Side-chain preferences of a minibinder against phosphoribosyl-AMP cyclohydrolase

The target is a bacterial phosphoribosyl-AMP cyclohydrolase, an enzyme of histidine biosynthesis. The site is a short helix and its flanking loops, together with the N-terminal segment and a nearby strand.

Target sequence: MNSLPALNYDAQGLIPAVVQDAANGEVLMLGWMNAAALAHTLESGQVHFWSRRRRALWRKGETSGHTLEVVEVRVDCDADALLIRVRPAGPTCHTGNRTCFYRRLEDLAADPSVETGA

The starting binder, a helical protein of 74 residues: GSISSFEMFERFLAAIGDLPEEEARVKFREMLREYLQSDDPKVRARAQRIARYGDQYVSVVRQMAEQRRRAQQQ

Backbone model:
Amino acid sequence: MNSLPALNYDAQGLIPAVVQDAANGEVLMLGWMNAAALAHTLESGQVHFWSRRRRALWRKGETSGHTLEVVEVRVDCDADALLIRVRPAGPTCHTGNRTCFYRRLEDLAADPSVETGA
Amino acid sequence: GSISSFEMFERFLAAIGDLPEEEARVKFREMLREYLQSDDPKVRARAQRIARYGDQYVSVVRQMAEQRRRAQQQ
């Protein structure tokens, strides 16, 4: 093969990354990476995201210790999204839940902190 | 967190980020070979993680260089 296709970052230079528990297939969270966050993720073996609010890279779990060790990185068919299979060190969600996807849509109460960003 | 200790990443970015893809792949493999033979086990472990992704890591680094250039033009 002569070359590999480049990833298709969005207009803000970001690519979504679905994070999945490699042991049982549970989806743990969705985060956003720029190219630097992805490079650091691949190099360190620990999941990093890009925070638009802080304008900085951050390693998932750097404060809490609930880090996400990379097992495998998969790319979707259009190269515009990632599936990152991980070995989690603890509950992934800041709420203490194993996954950030612990609520069903029909059970959602009004929560002013939900989805306030662009 | 702190990224000031990521010297290997910055060395790849500086060496290959602005190179054409074929030249970047050649230079990447030369540098990676040297890091895989480092006396420092932390350097070797990091190089081994990078080696798993091979030329795809080159693509990621070159896209990072492009993103940095776009940010500086703003």
């Amino acid at each position: 093969m002569n070359s590999l296709p480049a990833l298709n970052y969005d207009a803000q230079g970001l690519i979504p990354a679905v994070v999945q528990d490699a042991a049982n297939g549970e989806v743990l969270m969705l985060g956003w990476m720029n190219a630097a966050a992805l490079a650091h993720t691949l190099e360190s073996g620990q999941v990093h995201f890009w925070s638009r609010r802080r304008r900085a890279l951050w390693r998932k779990g750097e404060t809490s210790g609930h880090t996400l060790e990379v097992v495998e990185v998969r790319v979707d068919c259009d190269a515009d999204a990632l599936l990152i299979r991980v070995r989690p060190a603890g509950p992934t969600c800041h709420t203490g839940n194993r996954t950030c996807f612990y609520r069903r849509l029909e059970d959602l109460a009004a929560d002013p902190s939900v989805e306030t960003g662009a | 967190g702190s990224i000031s200790s990521f010297e290997m990443f910055e060395r790849f970015l500086a060496a290959i980020g602005d190179l054409p893809e074929e030249e970047a792949r050649v230079k990447f493999r030369e540098m990676l070979r040297e890091y895989l033979q480092s006396d420092d086990p932390k350097v070797r472990a990091r190089a081994q993680r990078i080696a798993r992704y091979g030329d795809q890591y080159v693509s990621v680094v070159r896209q990072m260089a492009e993103q940095r250039r776009r940010a500086q033009q703003q």

Each step mutates the best design so far, which we call the template. All structures and outcomes here are computed predictions, and experiments might show something different.

We begin with Val60→Met in the binder's fourth helix, where valine rests against Leu38 and Ala39 of the target helix. Against the target, the variant is predicted to perform worse than the template, so valine stays. No reliable bound arrangement emerges, but a plausible reading is that methionine is too long for this close approach between helices.

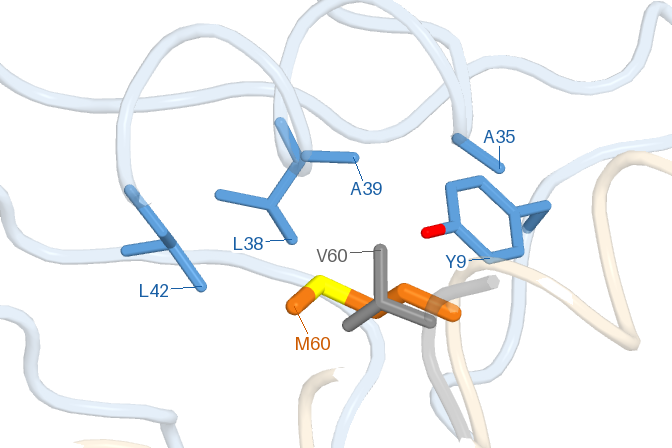
Val60→Met, with the old side chain gray, the new one orange, and target residues including Leu38 and Ala39 blue. Throughout, dashed lines are the polar contacts of just the one model drawn; some don't hold up in repeat predictions, and the text doesn't count them.

Next comes Phe6→Glu/Arg46→Asp. Phe6, in the first helix, lies against target His40, while Arg46, in the third, grazes target Glu43 and Ser44. With both in place, the binder is predicted to outperform the template, and the pair is carried forward. Glu6 still leans on His40, which may prefer a polar partner. Asp46 sits against the like charge of target Glu43, and binder Tyr57 loses its hydrogen bond to that glutamate. This step alone cannot apportion the credit.

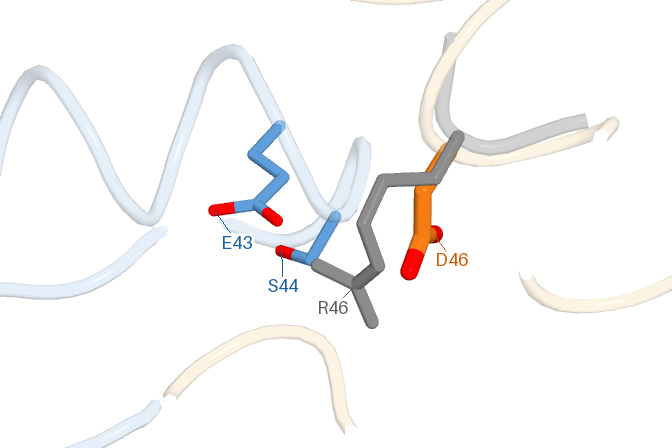
Arg46→Asp beside target Glu43 and Ser44.

Arg49→Asn/Gln63→Glu alters residues that engage the target's main chain. Arg49, in the third helix, lies along target Glu43 and Ser44 and hydrogen-bonds to their backbone. Gln63, in the fourth, touches target Ala6, Leu7 and Tyr9 and bonds to the Leu7 backbone. For this pair, the computed binding verdict is neutral, and the template stands. Asn49 keeps the backbone bond to Glu43, and Glu63 settles against target Tyr9 and Ala35. Elsewhere, binder Tyr53 reaches target Val73, and binder Arg25 releases the backbone of target Asn2. Gains and losses may roughly cancel.

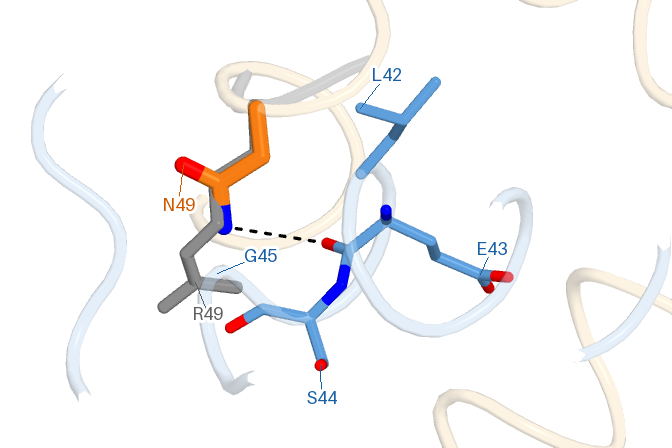
Arg49→Asn with target Leu42, Glu43, Ser44 and Gly45.

Ser5→His enlarges a first-helix residue that touches target Glu43. The prediction comes back about even, and serine is retained. Histidine contacts target His40, Glu43 and Ser44 and hydrogen-bonds to the glutamate. Binder Tyr57 regains its own bond to Glu43 but leaves target Leu42, while binder Asp46 disengages from Glu43. The added contacts apparently rearrange this patch without improving it.

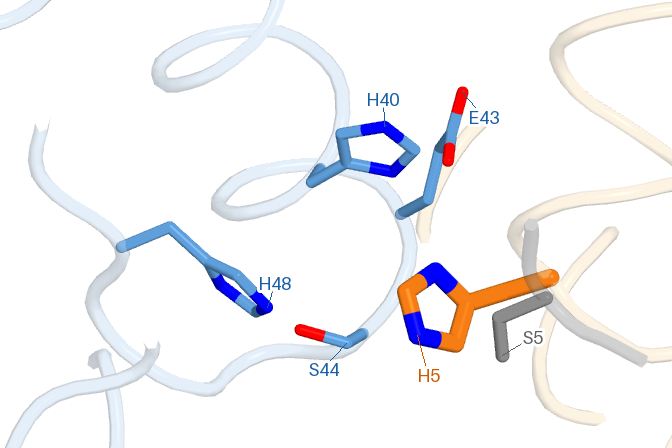
Ser5→His among target His40, Glu43, Ser44 and His48.

Tyr53→Ile replaces a third-helix ring that lies against target Leu42. The variant shows a loss of predicted affinity and is set aside. Its placement on the target is uncertain, though one can infer that a shorter, branched side chain covers the leucine less well than a broad ring.

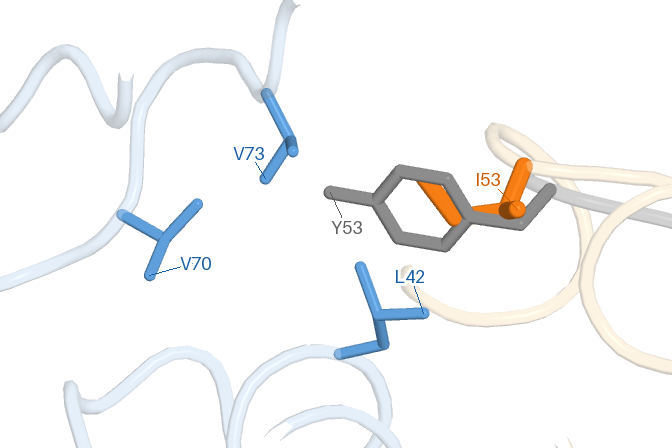
Tyr53→Ile near target Leu42, Val70 and Val73.

Ser5→Glu returns to the serine beside target Glu43. Against the target, this variant is expected to perform far worse than the template, and it is dropped. There is no dependable complex to inspect. Since the bulkier histidine is tolerated, repulsion between the glutamates is a likelier cause than size.

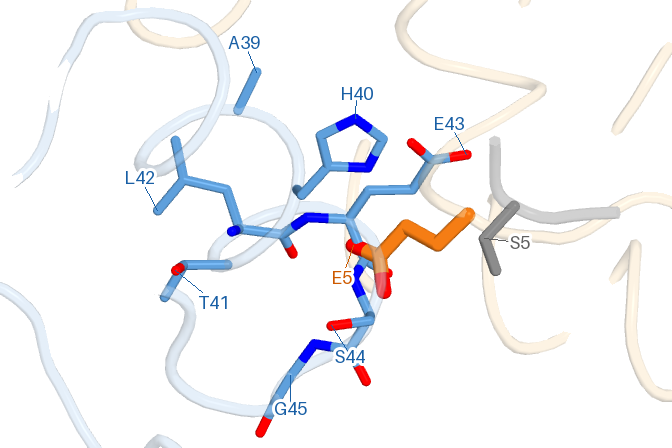
Ser5→Glu laid onto the earlier design's pose, alongside target residues Ala39 through Gly45.

Ser5→Glu/Glu21→Gln combines that mutation with one in the second helix, where Glu21 touches target Ser3 and bonds to the backbone of target Leu4. With these in place, the binder is predicted to underperform the template by a wide margin, and neither is kept. The binding geometry is again unresolved. Removing a negative charge elsewhere brings no rescue, which fits a local conflict at binder position 5.

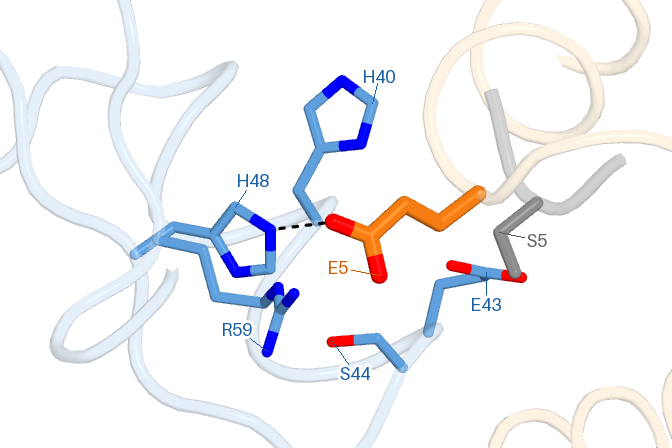
Ser5→Glu with target His40, Glu43, Ser44, His48 and Arg59.

Glu22→Val changes a second-helix residue that only brushes target Met1. Here the predicted effect on binding is neutral, and the template is unchanged. Valine makes no persistent contact with the target, so this position probably contributes little.

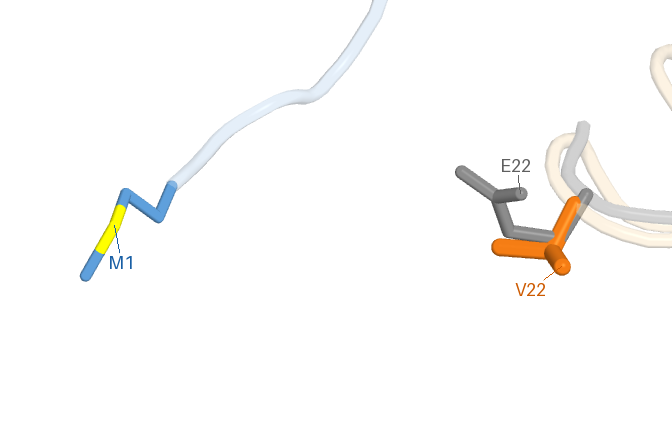
Glu22→Val and target Met1.

In Arg49→Ile/Gln67→Trp, the arginine is the one bonded to the backbone of target Glu43 and Ser44, and the fourth-helix glutamine bonds to the backbone of target Gly13 and Ala35. The computed verdict is a large loss, and the pair is discarded. The variant cannot be placed with confidence. Isoleucine has no side-chain donor and tryptophan is a bulky substitute for an amide, so both sites could suffer, but their effects are not separable.

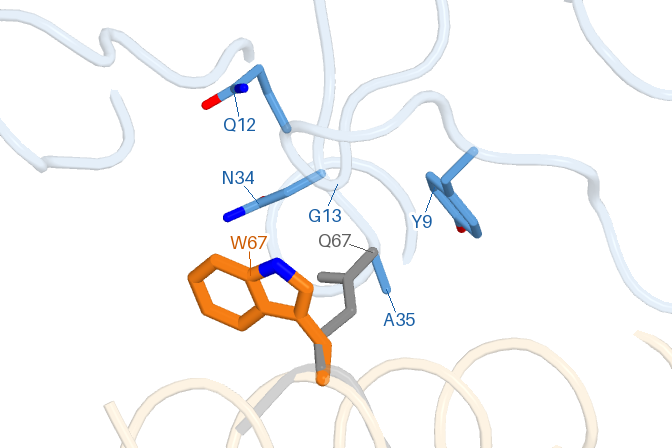
Gln67→Trp superposed on the earlier design's pose, near target Tyr9, Gly13, Asn34 and Ala35.

Glu22→Asp/Arg49→Glu shortens the residue near target Met1 and reverses the charge facing the backbone of target Glu43 and Ser44. Predicted affinity falls steeply, so we keep the template. Without a trustworthy complex, suspicion falls mainly on binder position 49, since position 22 tolerates valine. The end of the target helix should present carbonyl oxygens, which would repel a carboxylate, as would Glu43 itself.

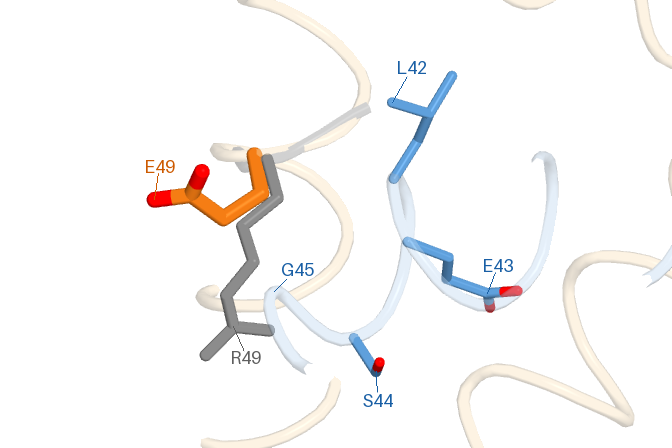
Arg49→Glu overlaid on the earlier design's pose, beside target Leu42 through Gly45.

Ser59→Tyr puts a ring on the fourth helix, where serine lightly touches target Pro5 and Ala6. Against the target, the variant is modelled as performing worse than the template and is not adopted. Tyrosine merely skims target Leu4, while binder Glu21 loses its hold on target Ser3 and Leu4, and binder Arg25 its bond to target Asn2. The ring may displace the target's N-terminal segment.

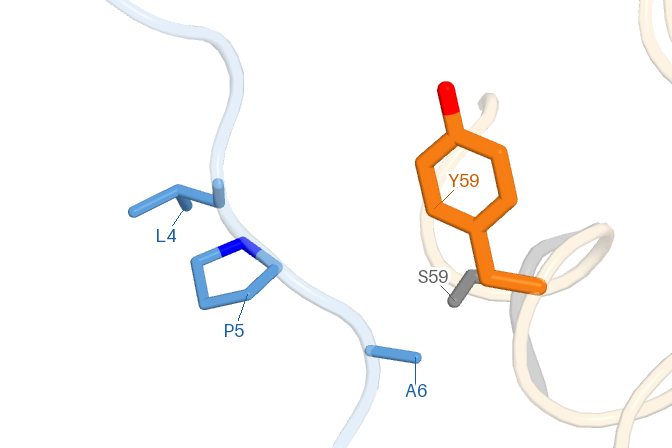
Ser59→Tyr next to target Leu4, Pro5 and Ala6.

Arg49→Tyr changes only the arginine that bonds to the backbone of target Glu43 and Ser44. With tyrosine in place, the binder is expected to underperform the template, so arginine remains. No convincing bound structure results. Tyrosine can donate a hydrogen bond, but its rigid ring may be unable to aim it as arginine or asparagine does.

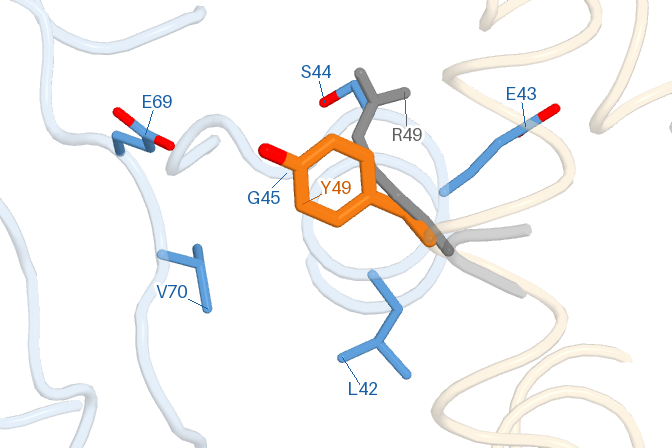
Arg49→Tyr with target Leu42 through Gly45, Glu69 and Val70.

Gln56→Ala trims a fourth-helix residue in glancing contact with target Leu4 and Pro5. For this mutation the computed binding verdict is neutral, and the template holds. Alanine just reaches Pro5, suggesting that the glutamine's amide adds little.

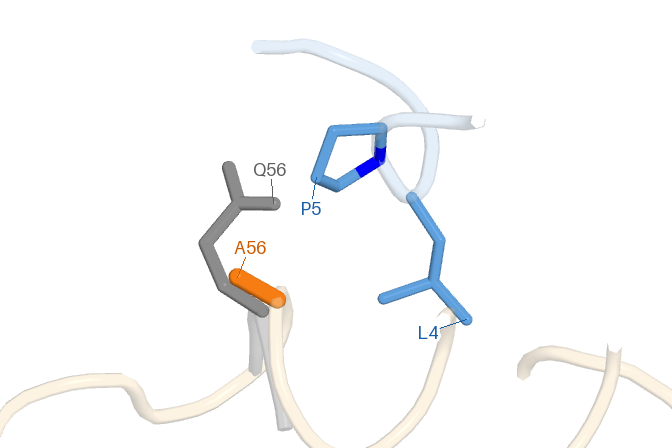
Gln56→Ala beside target Leu4 and Pro5.

Asp46→Arg restores the starting residue where aspartate presses against target Glu43. The prediction is a gain, and this becomes the template. Arginine only grazes Glu43, so relief of repulsion is a likelier explanation than a salt bridge. Binder Ser59 also comes to rest on target Leu4. The design now differs from the start only by Phe6→Glu, which singles out that mutation as the helpful half of the earlier pair.

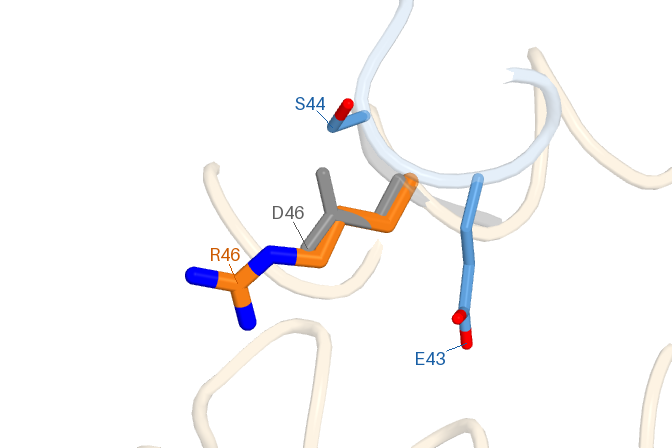
Asp46→Arg near target Glu43 and Ser44.

Met64→Ala cuts back a fourth-helix side chain lying on target Ala35 and Ala36. The variant shows a large gain in predicted affinity and takes over as the template. Alanine still touches Ala35, and no new contact explains the improvement. Perhaps methionine crowds this flat surface, whereas a methyl group lets the helices seat comfortably.

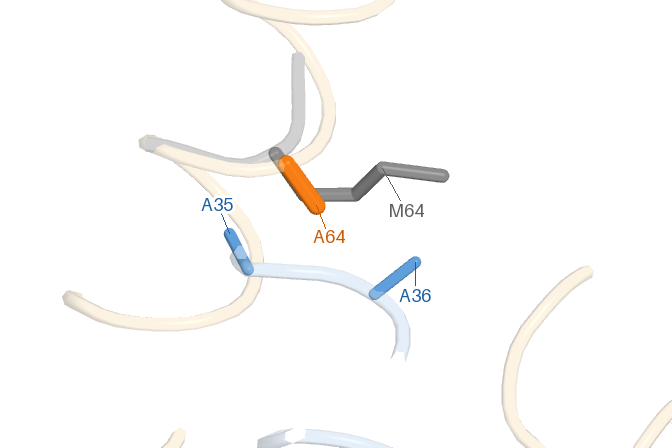
Met64→Ala opposite target Ala35 and Ala36.

In Gln56→Met/Gln63→Glu, the first glutamine skims target Leu4 and Pro5, while the second contacts target Ala6 and Tyr9 and bonds to the backbone of target Leu7. Against the target, the variant is predicted to perform better than the template, and both mutations are kept. Met56 lies against target Pro5 and Leu7, and Glu63 gives up the backbone bond to sit on target Tyr9 and Ala35. Binder Asp55, Val60 and Arg62 gain contact with target Pro5, Ala35 and Leu4, respectively. Burial of nonpolar surface by methionine is an attractive explanation, although neither mutation is tested alone.

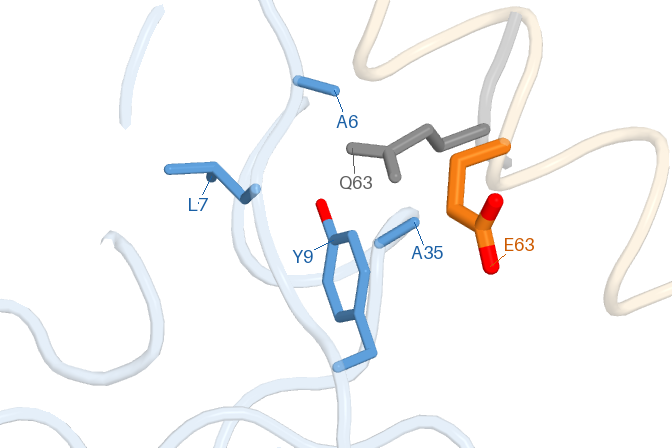
Gln63→Glu among target Ala6, Leu7, Tyr9 and Ala35.

The best design of the series carries Phe6→Glu/Gln56→Met/Gln63→Glu/Met64→Ala. Its predicted binding ranks far above that of the start, and its interface is modelled with confidence.

Final sequence: GSISSEEMFERFLAAIGDLPEEEARVKFREMLREYLQSDDPKVRARAQRIARYGDMYVSVVREAAEQRRRAQQQ

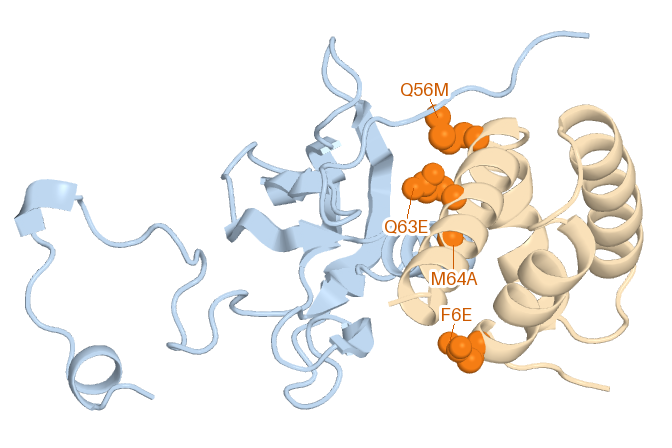
The whole final complex, with the target pale blue, the binder pale orange, and side chains that differ from the start as orange spheres.

For this target, the predictions favor compact nonpolar side chains where the binder's fourth helix meets target Ala35, Ala36, Leu38 and Ala39. That means alanine at position 64 and valine at 60, with methionine poorer at both. The binder's aromatic Phe9, Tyr53 and Tyr57 cover more of the target helix, and tyrosine is preferred to isoleucine at 53. Opposite target His40, glutamate suits binder position 6 better than phenylalanine.

Around this core, the favored designs hydrogen-bond to the target's backbone, through binder Arg49 and Gln67 at either end of the target helix, Arg52 at the strand, and Glu21 and Arg25 at the N-terminal segment. Methionine at binder position 56 and glutamate at 63 are favored as a pair along target Pro5, Leu7 and Tyr9.

The predictions argue against tyrosine at binder positions 49 and 59, and against acidic side chains close to target Glu43, at binder positions 5 and 46 and probably 49. Charge has to be judged residue by residue: the same glutamate that improves predicted binding at position 6 is very costly at position 5.